Researcher: The target is a YbhB/YbcL family Raf kinase inhibitor-like protein from Duganella.

Target sequence: MKLTSDSFREHGPIPAAGSPQLSWSEAPAGTASLALVCMDADAPAGGGDVFHWCVADLPPALAAIAADAPEGELRQGRNDFGGIGYHAPSLAPGQTHHYIFRIYALDVARLELSDGFTGADLLNAIYGHIVDEAQLIGAYTRT

Starting minibinder: GRFVRRAKRVNNRVQREFRRAYEKAKAAGDTEIARLYKRYMEQRERLFRKELRAMRRLDELEARQ

Co-folded model of the target and the binder:
Amino acid sequence: MKLTSDSFREHGPIPAAGSPQLSWSEAPAGTASLALVCMDADAPAGGGDVFHWCVADLPPALAAIAADAPEGELRQGRNDFGGIGYHAPSLAPGQTHHYIFRIYALDVARLELSDGFTGADLLNAIYGHIVDEAQLIGAYTRT
Amino acid sequence: GRFVRRAKRVNNRVQREFRRAYEKAKAAGDTEIARLYKRYMEQRERLFRKELRAMRRLDELEARQ
Repeated sequence: MKLTSDSFREHGPIPAAGSPQLSWSEAPAGTASLALVCMDADAPAGGGDVFHWCVADLPPALAAIAADAPEGELRQGRNDFGGIGYHAPSLAPGQTHHYIFRIYALDVARLELSDGFTGADLLNAIYGHIVDEAQLIGAYTRT
Repeated sequence: GRFVRRAKRVNNRVQREFRRAYEKAKAAGDTEIARLYKRYMEQRERLFRKELRAMRRLDELEARQ
């Protein structure tokens, strides 16, 4: 699989607000759905993963998400900032963090998740169903 | 079994991509980027270990059919 964006390039600056545009390709034959996460790759050691975005049950024919994804159009979970959907970088001035966007191709059409599922819930639900994955890494510097 | 083999194939492919990116960053002197790819390999390995436990159970169940 490949994951790209019209909003940023590998290691390039992600948008200051709103979710970036994402495109993916080369999902294996037999892909029944996809899942997407965004994690802060520079989260403090020992604190666990920090999820800015978790999306379940993307249709297998879907190949992109538009920028500024609306809350109600995707099966989005709770980010680690207390909201549903995408949370933009929230950093102190002068900080630079890296954010990994990861797409998973899955062999099931629907994940067994409750409303308000977390990124950790999503990762636990996809164990054993991953047939391929890809990532795209961006940066954000708070000025 | 087949579930463990699939999980290993996916993990091996992703880890090769991360290692390639790590070596490229080292050769370019991009120590910050190299450190990030090393962290990504560690994160993916944690996922793989959890996934592997689930896949062993699925292979055991399939073998009992």

Modeller: All structures and binding effects here come from computation, not measurement.

Researcher: In the binder's second helix, I33 rests against target H11. Does the I33L variant hold on more tightly?

Modeller: Seemingly not; its predicted grip stays similar. Leucine also meets H11, so either branched side chain appears to serve. The starting design remains the incumbent.

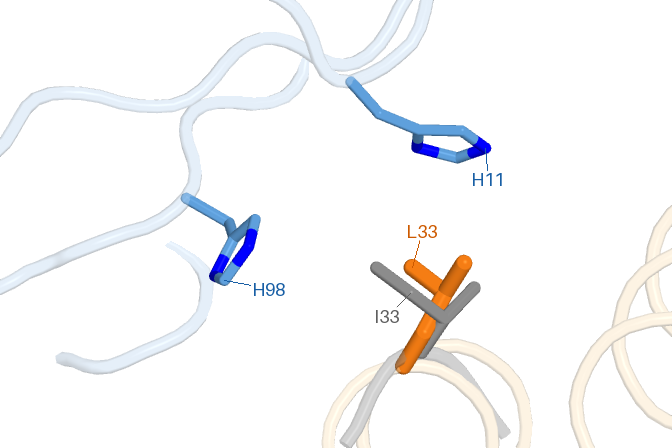
I33L beside target H11 and H98, with the old side chain gray, the new one orange and target residues blue. In every panel, a dashed line is a polar contact in that particular model; the text goes by what most predictions agree on, which may be fewer bonds.

Researcher: R44, on the same helix, forms a salt bridge with target E133. Tell me plainly whether R44E helps or harms binding.

Modeller: Neither, really, in the predictions, so it is not kept. Glutamate pairs with target R102 but sits near the like charge of E133, and these effects may cancel.

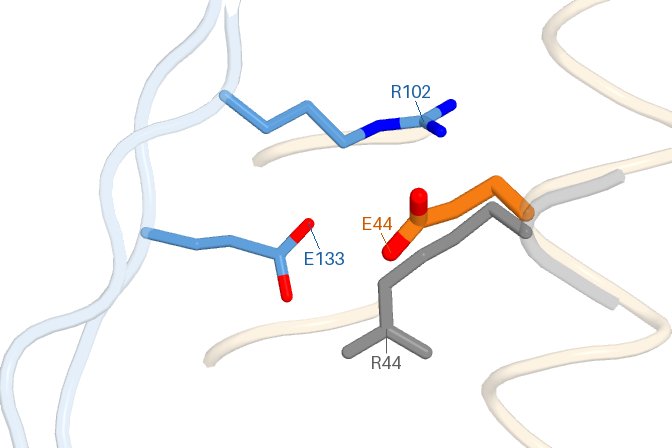
R44E with target R102 and E133.

Researcher: Binder Y37 lies against target H11 and hydrogen-bonds to it. Should I prioritize Y37F when choosing binders to make?

Modeller: No, deprioritize it; predicted binding falls sharply, and no reliable pose emerges. Only the hydroxyl is removed, which suggests its hydrogen bond matters.

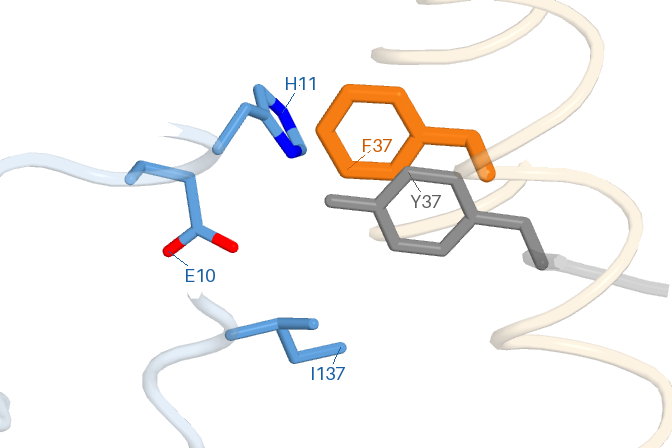
Y37F near target E10, H11 and I137.

Researcher: Binder Q43 only grazes target R102. Does Q43Y hold on more tightly?

Modeller: Seemingly not; its modelled grip loosens. Tyrosine contacts target M39, D49 and I100 and hydrogen-bonds to D49. Those gains don't explain the decline, though the ring may be too bulky here.

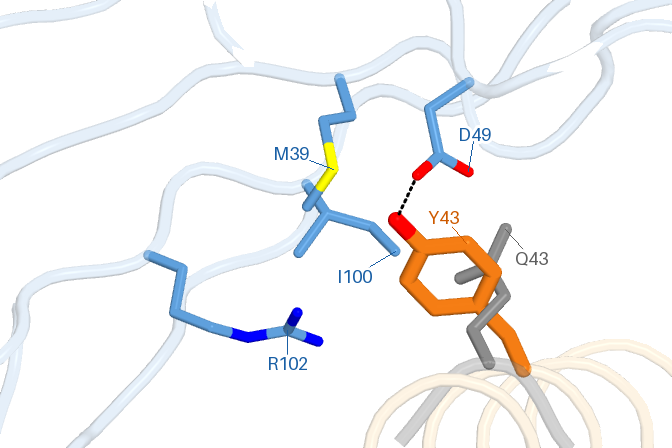
Q43Y among target M39, D49, I100 and R102.

Researcher: Back to binder Y37, which packs and bonds with target H11. Does Y37Q help or harm?

Modeller: It harms predicted binding. Glutamine keeps the hydrogen bond but loses the packing. Since phenylalanine suffers more, I infer that the bond is most important and the ring adds support.

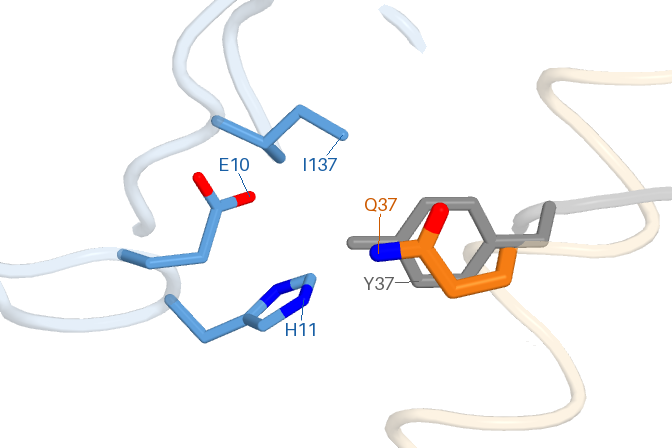
Y37Q near target E10, H11 and I137.

Researcher: In the second helix, Y40 contacts target A41, I100 and I137, R44 pairs with target E133, and K50 and M55 meet target Y127. Should I prioritize combining Y40Q, R44D, K50L and M55Y?

Modeller: No; computed binding drops steeply, with no dependable pose. Lost nonpolar contact and an acid near E133 could contribute, but no single mutation can be blamed.

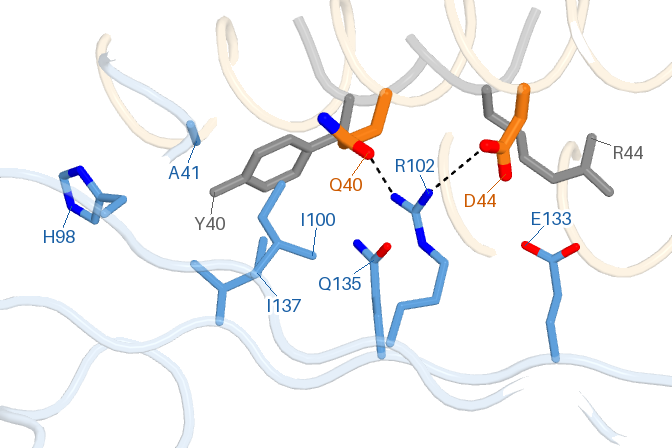
Y40Q and R44D, with target residues including I100, R102, E133 and I137.

Researcher: Does R44L alone, replacing the binder's salt bridge to target E133, tighten the hold?

Modeller: Seemingly not; the predicted hold is far weaker, and the binder's placement is uncertain. Arginine and glutamate both serve here, so the target's charged R102 and E133 probably need a polar neighbour.

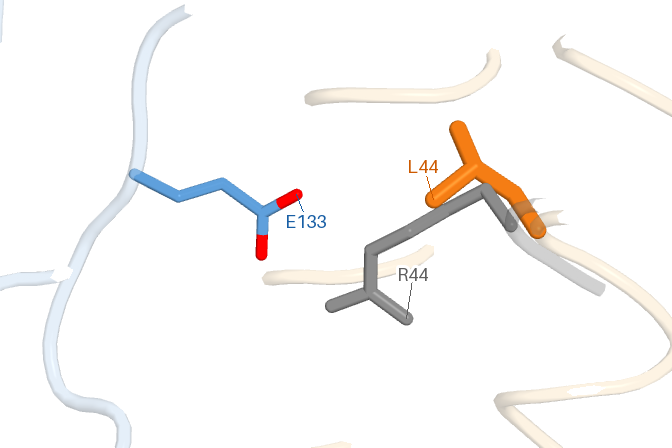
R44L laid onto the incumbent's pose, beside target E133.

Researcher: Binder R39 pairs with target D42 and bonds to the nearby backbone, R46 brushes target D49, and E51 and M55 lean on target Y127. Plainly, do R39S, R46M, E51S and M55Q together help or harm?

Modeller: They harm predicted binding badly, leaving no trustworthy pose. The short serines may forfeit those contacts, though the mutations' effects can't be separated.

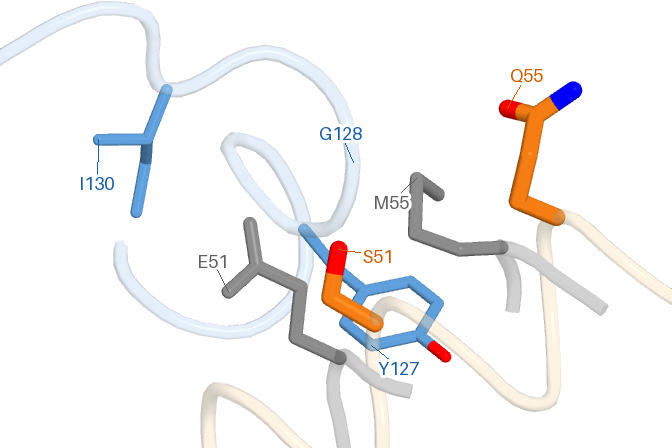
E51S and M55Q with target Y127, G128 and I130.

Researcher: Binder Y40 sits against target A41, I100 and I137. Should I prioritize Y40L?

Modeller: Yes; predicted binding rises, and this variant becomes the incumbent. Leucine gives up A41 but keeps both isoleucines. A smaller, wholly nonpolar side chain probably fits this hydrophobic strand surface better.

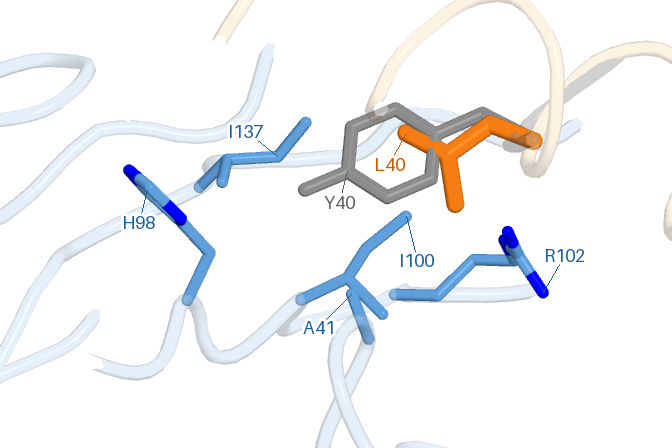
Y40L, with target residues including A41, I100 and I137.

Researcher: In the first helix, R13 pairs with target D132 and bonds to the backbone of target E133, which binder V14 and R44 also contact. Binder Q43 skims target M39, D49 and R102. Does adding R13K, V14T, Q43M and R44Q tighten the grip?

Modeller: Seemingly yes, by a large predicted margin, and all four join Y40L in the incumbent. K13 keeps the salt bridge, T14 hydrogen-bonds to E133, M43 packs against M39, and Q44 bonds to both R102 and E133. Binder R46 also gains a salt bridge to target D49. Better matching of polar and nonpolar partners is plausible, but the credit belongs to the set.

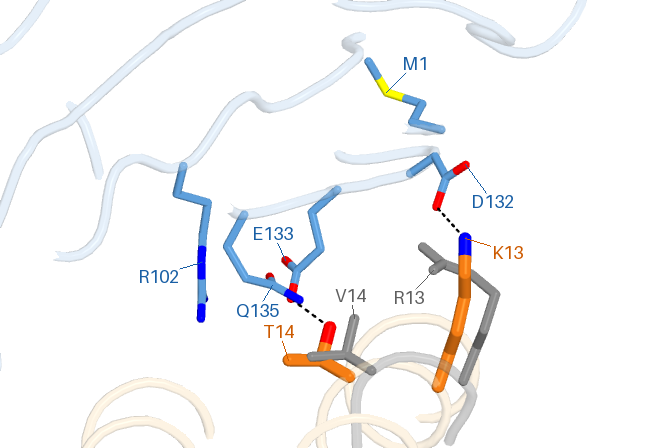
R13K and V14T, with target residues including D132 and E133.

Researcher: Binder F3 grazes target G128, T14 bonds to target E133, F18 lies against target Q135, and L36 against target H98. Do F3Y, T14S, F18Q and L36R together help or harm?

Modeller: They greatly harm computed binding, and no convincing pose remains. Replacing hydrophobic F18 and L36 with polar residues may undo useful packing, although neither change is isolated.

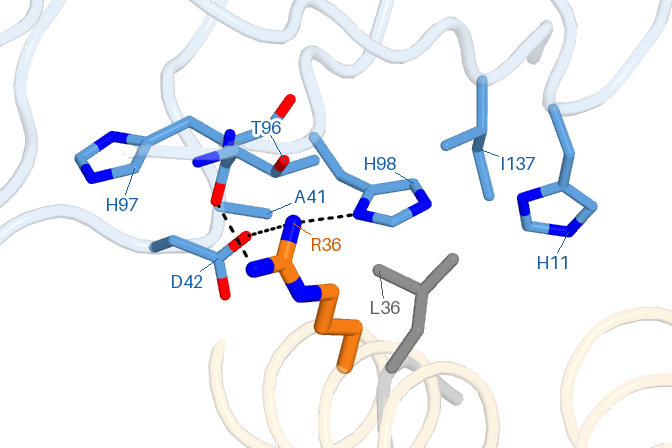
L36R, with target residues including H11, T96 and H98.

Researcher: L47, in the second helix, lightly touches target D49, L123 and Y127. Should I prioritize L47Q?

Modeller: No particular reason; predicted binding is about unchanged, so leucine stays. Glutamine hydrogen-bonds to target R102 and Y104 and packs against Y127, perhaps just repaying the cost of shedding water from its amide.

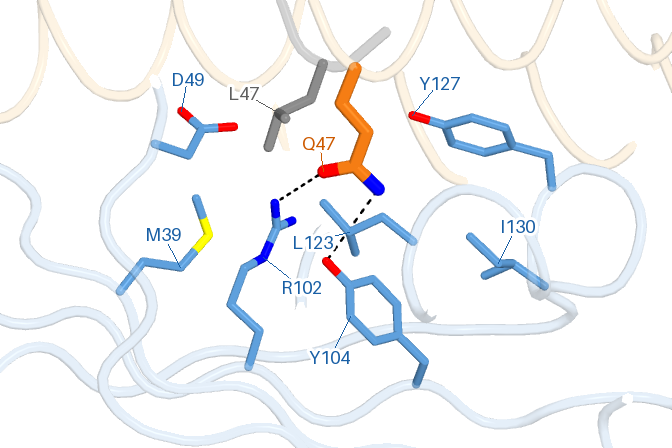
L47Q, with target residues including R102, Y104 and Y127.

Researcher: Binder T14 hydrogen-bonds to target E133. Does T14H hold on more tightly?

Modeller: Seemingly not; its modelled grip loosens greatly. Histidine bonds and packs with E133, but binder Q44 loses its bond to E133, and binder E17 its bond to target Q135. The larger ring probably disturbs this polar network.

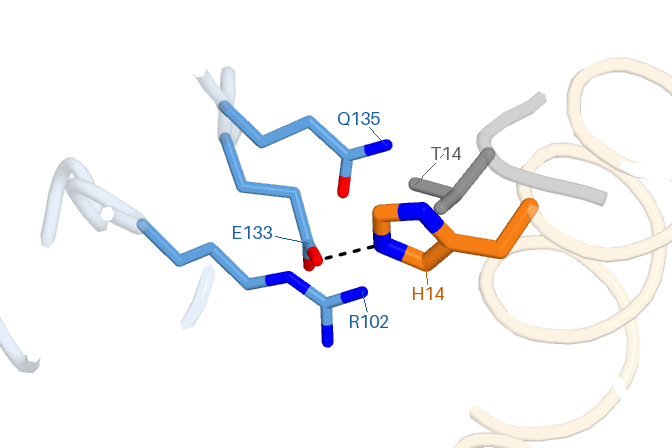
T14H near target R102, E133 and Q135.

Researcher: F3, early in the first helix, hardly reaches target G128. Does F3Q help or harm?

Modeller: Neither, really, by prediction. Glutamine makes equally marginal contact, suggesting that the ring contributes little.

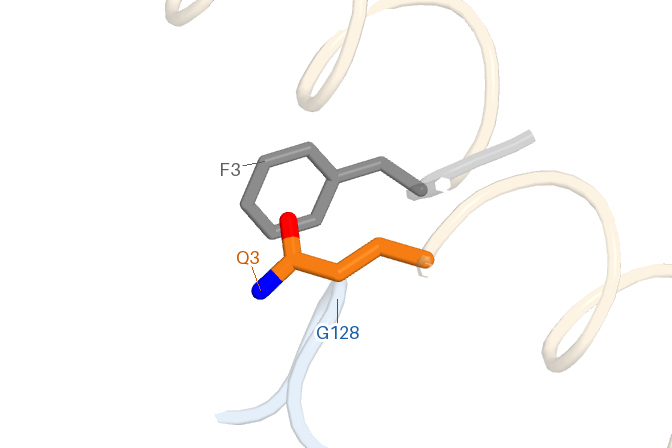
F3Q beside target G128.

Researcher: Further along that helix, F18 rests on target Q135. Should I prioritize F18E?

Modeller: No; expected binding falls. Glutamate gains a salt bridge to target R102 and a hydrogen bond to Q135, but binder E17 and Q44 lose their bonds to target Q135 and E133, respectively. The new interactions apparently don't repay the lost packing and bonds.

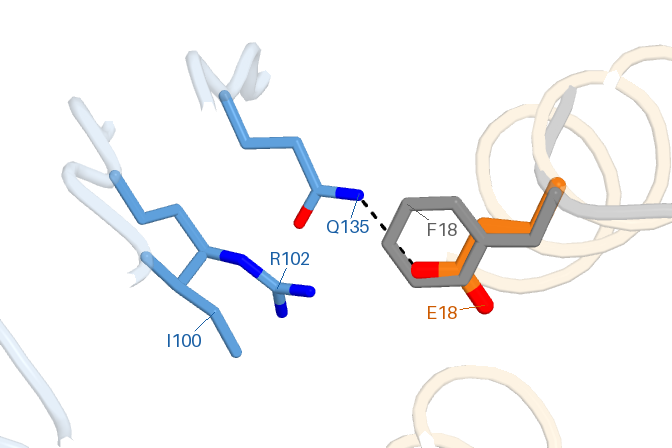
F18E with target I100, R102 and Q135.

Researcher: Returning to binder F3 and its faint contact with target G128, does F3R tighten the hold?

Modeller: Seemingly not; the predicted hold stays similar, and F3 is retained. Arginine merely brushes target G128 and H129, consistent with a tolerant edge position.

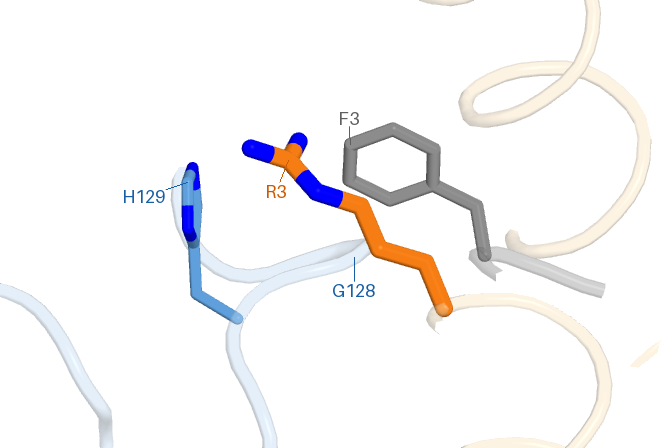
F3R beside target G128 and H129.

Researcher: G1, at the binder's loop end, has no lasting target contact. Does G1M help or harm?

Modeller: Neither, in the model. Methionine makes no steady contact either, presumably being too distant to matter.

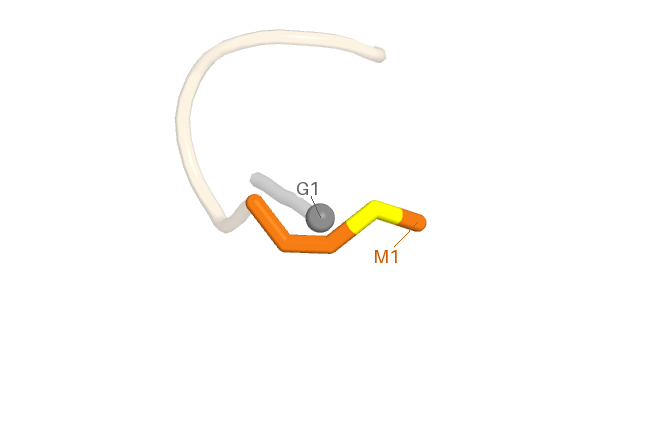
G1M, with no target residue close enough to draw.

Researcher: Binder R6 pairs with target D107 and lies against target V131. V10 contacts target E133, R46 pairs with target D49, and E51 meets target Y127. Should I prioritize combining R6Y, V10H, R46N and E51F?

Modeller: No; predicted binding falls a long way. Y6 packs against target G128, H10 engages target I130 and V131, and F51 still meets Y127. However, both salt bridges vanish, as does binder L40's contact with target I137. These losses likely outweigh the aromatic contacts, without singling out one mutation.

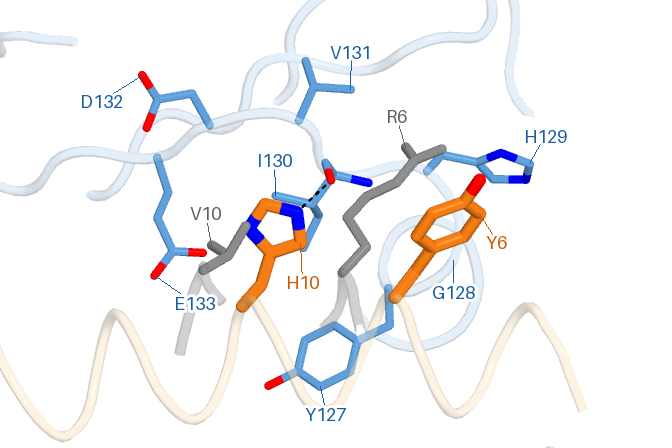
R6Y and V10H along target Y127 through E133.

Researcher: M55, late in the second helix, lies against target Y127 and G128. Does M55A hold on more tightly?

Modeller: Seemingly yes; predicted binding improves, and the mutation is kept. Alanine only grazes G128, while binder M43 gains contact with target R102. Trimming the side chain may let the helix settle better, but the contacts don't establish that.

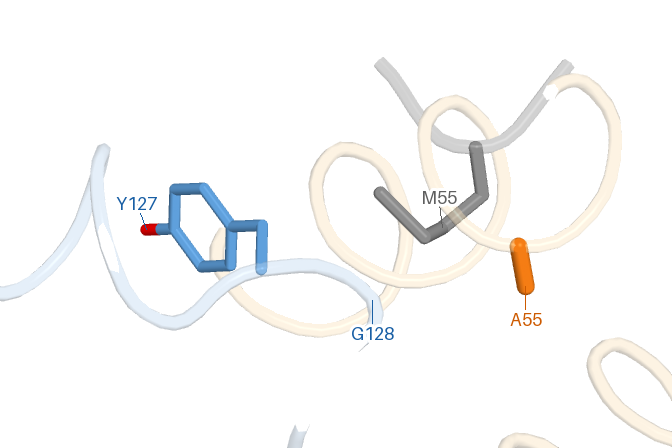
M55A beside target Y127 and G128.

Researcher: Which variant is best overall?

Modeller: The one carrying R13K, V14T, Y40L, Q43M, R44Q and M55A. It is predicted to bind far better than the start, with a confidently modelled interface.

Its sequence: GRFVRRAKRVNNKTQREFRRAYEKAKAAGDTEIARLYKRLMEMQERLFRKELRAARRLDELEARQ

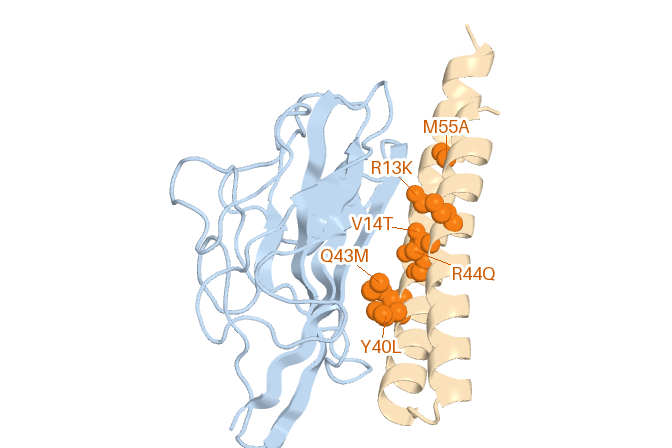
The final complex, with the target pale blue, the binder pale orange and side chains differing from the start as orange spheres.

Researcher: What does this target want from a binder?

Modeller: On the binder's second helix, the predictions favor tyrosine at 37, offering both ring and hydroxyl to target H11, and leucine at 40 against target I100 and I137. Position 44 needs a polar side chain for target R102 and E133. Binder Q44 is favored as part of a set, with M43 against target M39, K13 pairing with target D132, and small, polar T14 bonding to target E133.

The best model also retains salt bridges from binder R6 and R46 to target D107 and D49, and packing from binder F18 and L36 onto target Q135 and H98. Binder K50, E51 and A54 meet target Y127, with alanine preferred to methionine at neighbouring position 55. Binder positions 1, 3, 33 and 47 tolerate the single mutations tried.

The predictions argue against giving the binder phenylalanine or glutamine at 37, leucine at 44, histidine at 14, tyrosine at 43 or glutamate at 18. Added contacts alone are a poor guide here, especially when they displace neighbouring hydrogen bonds.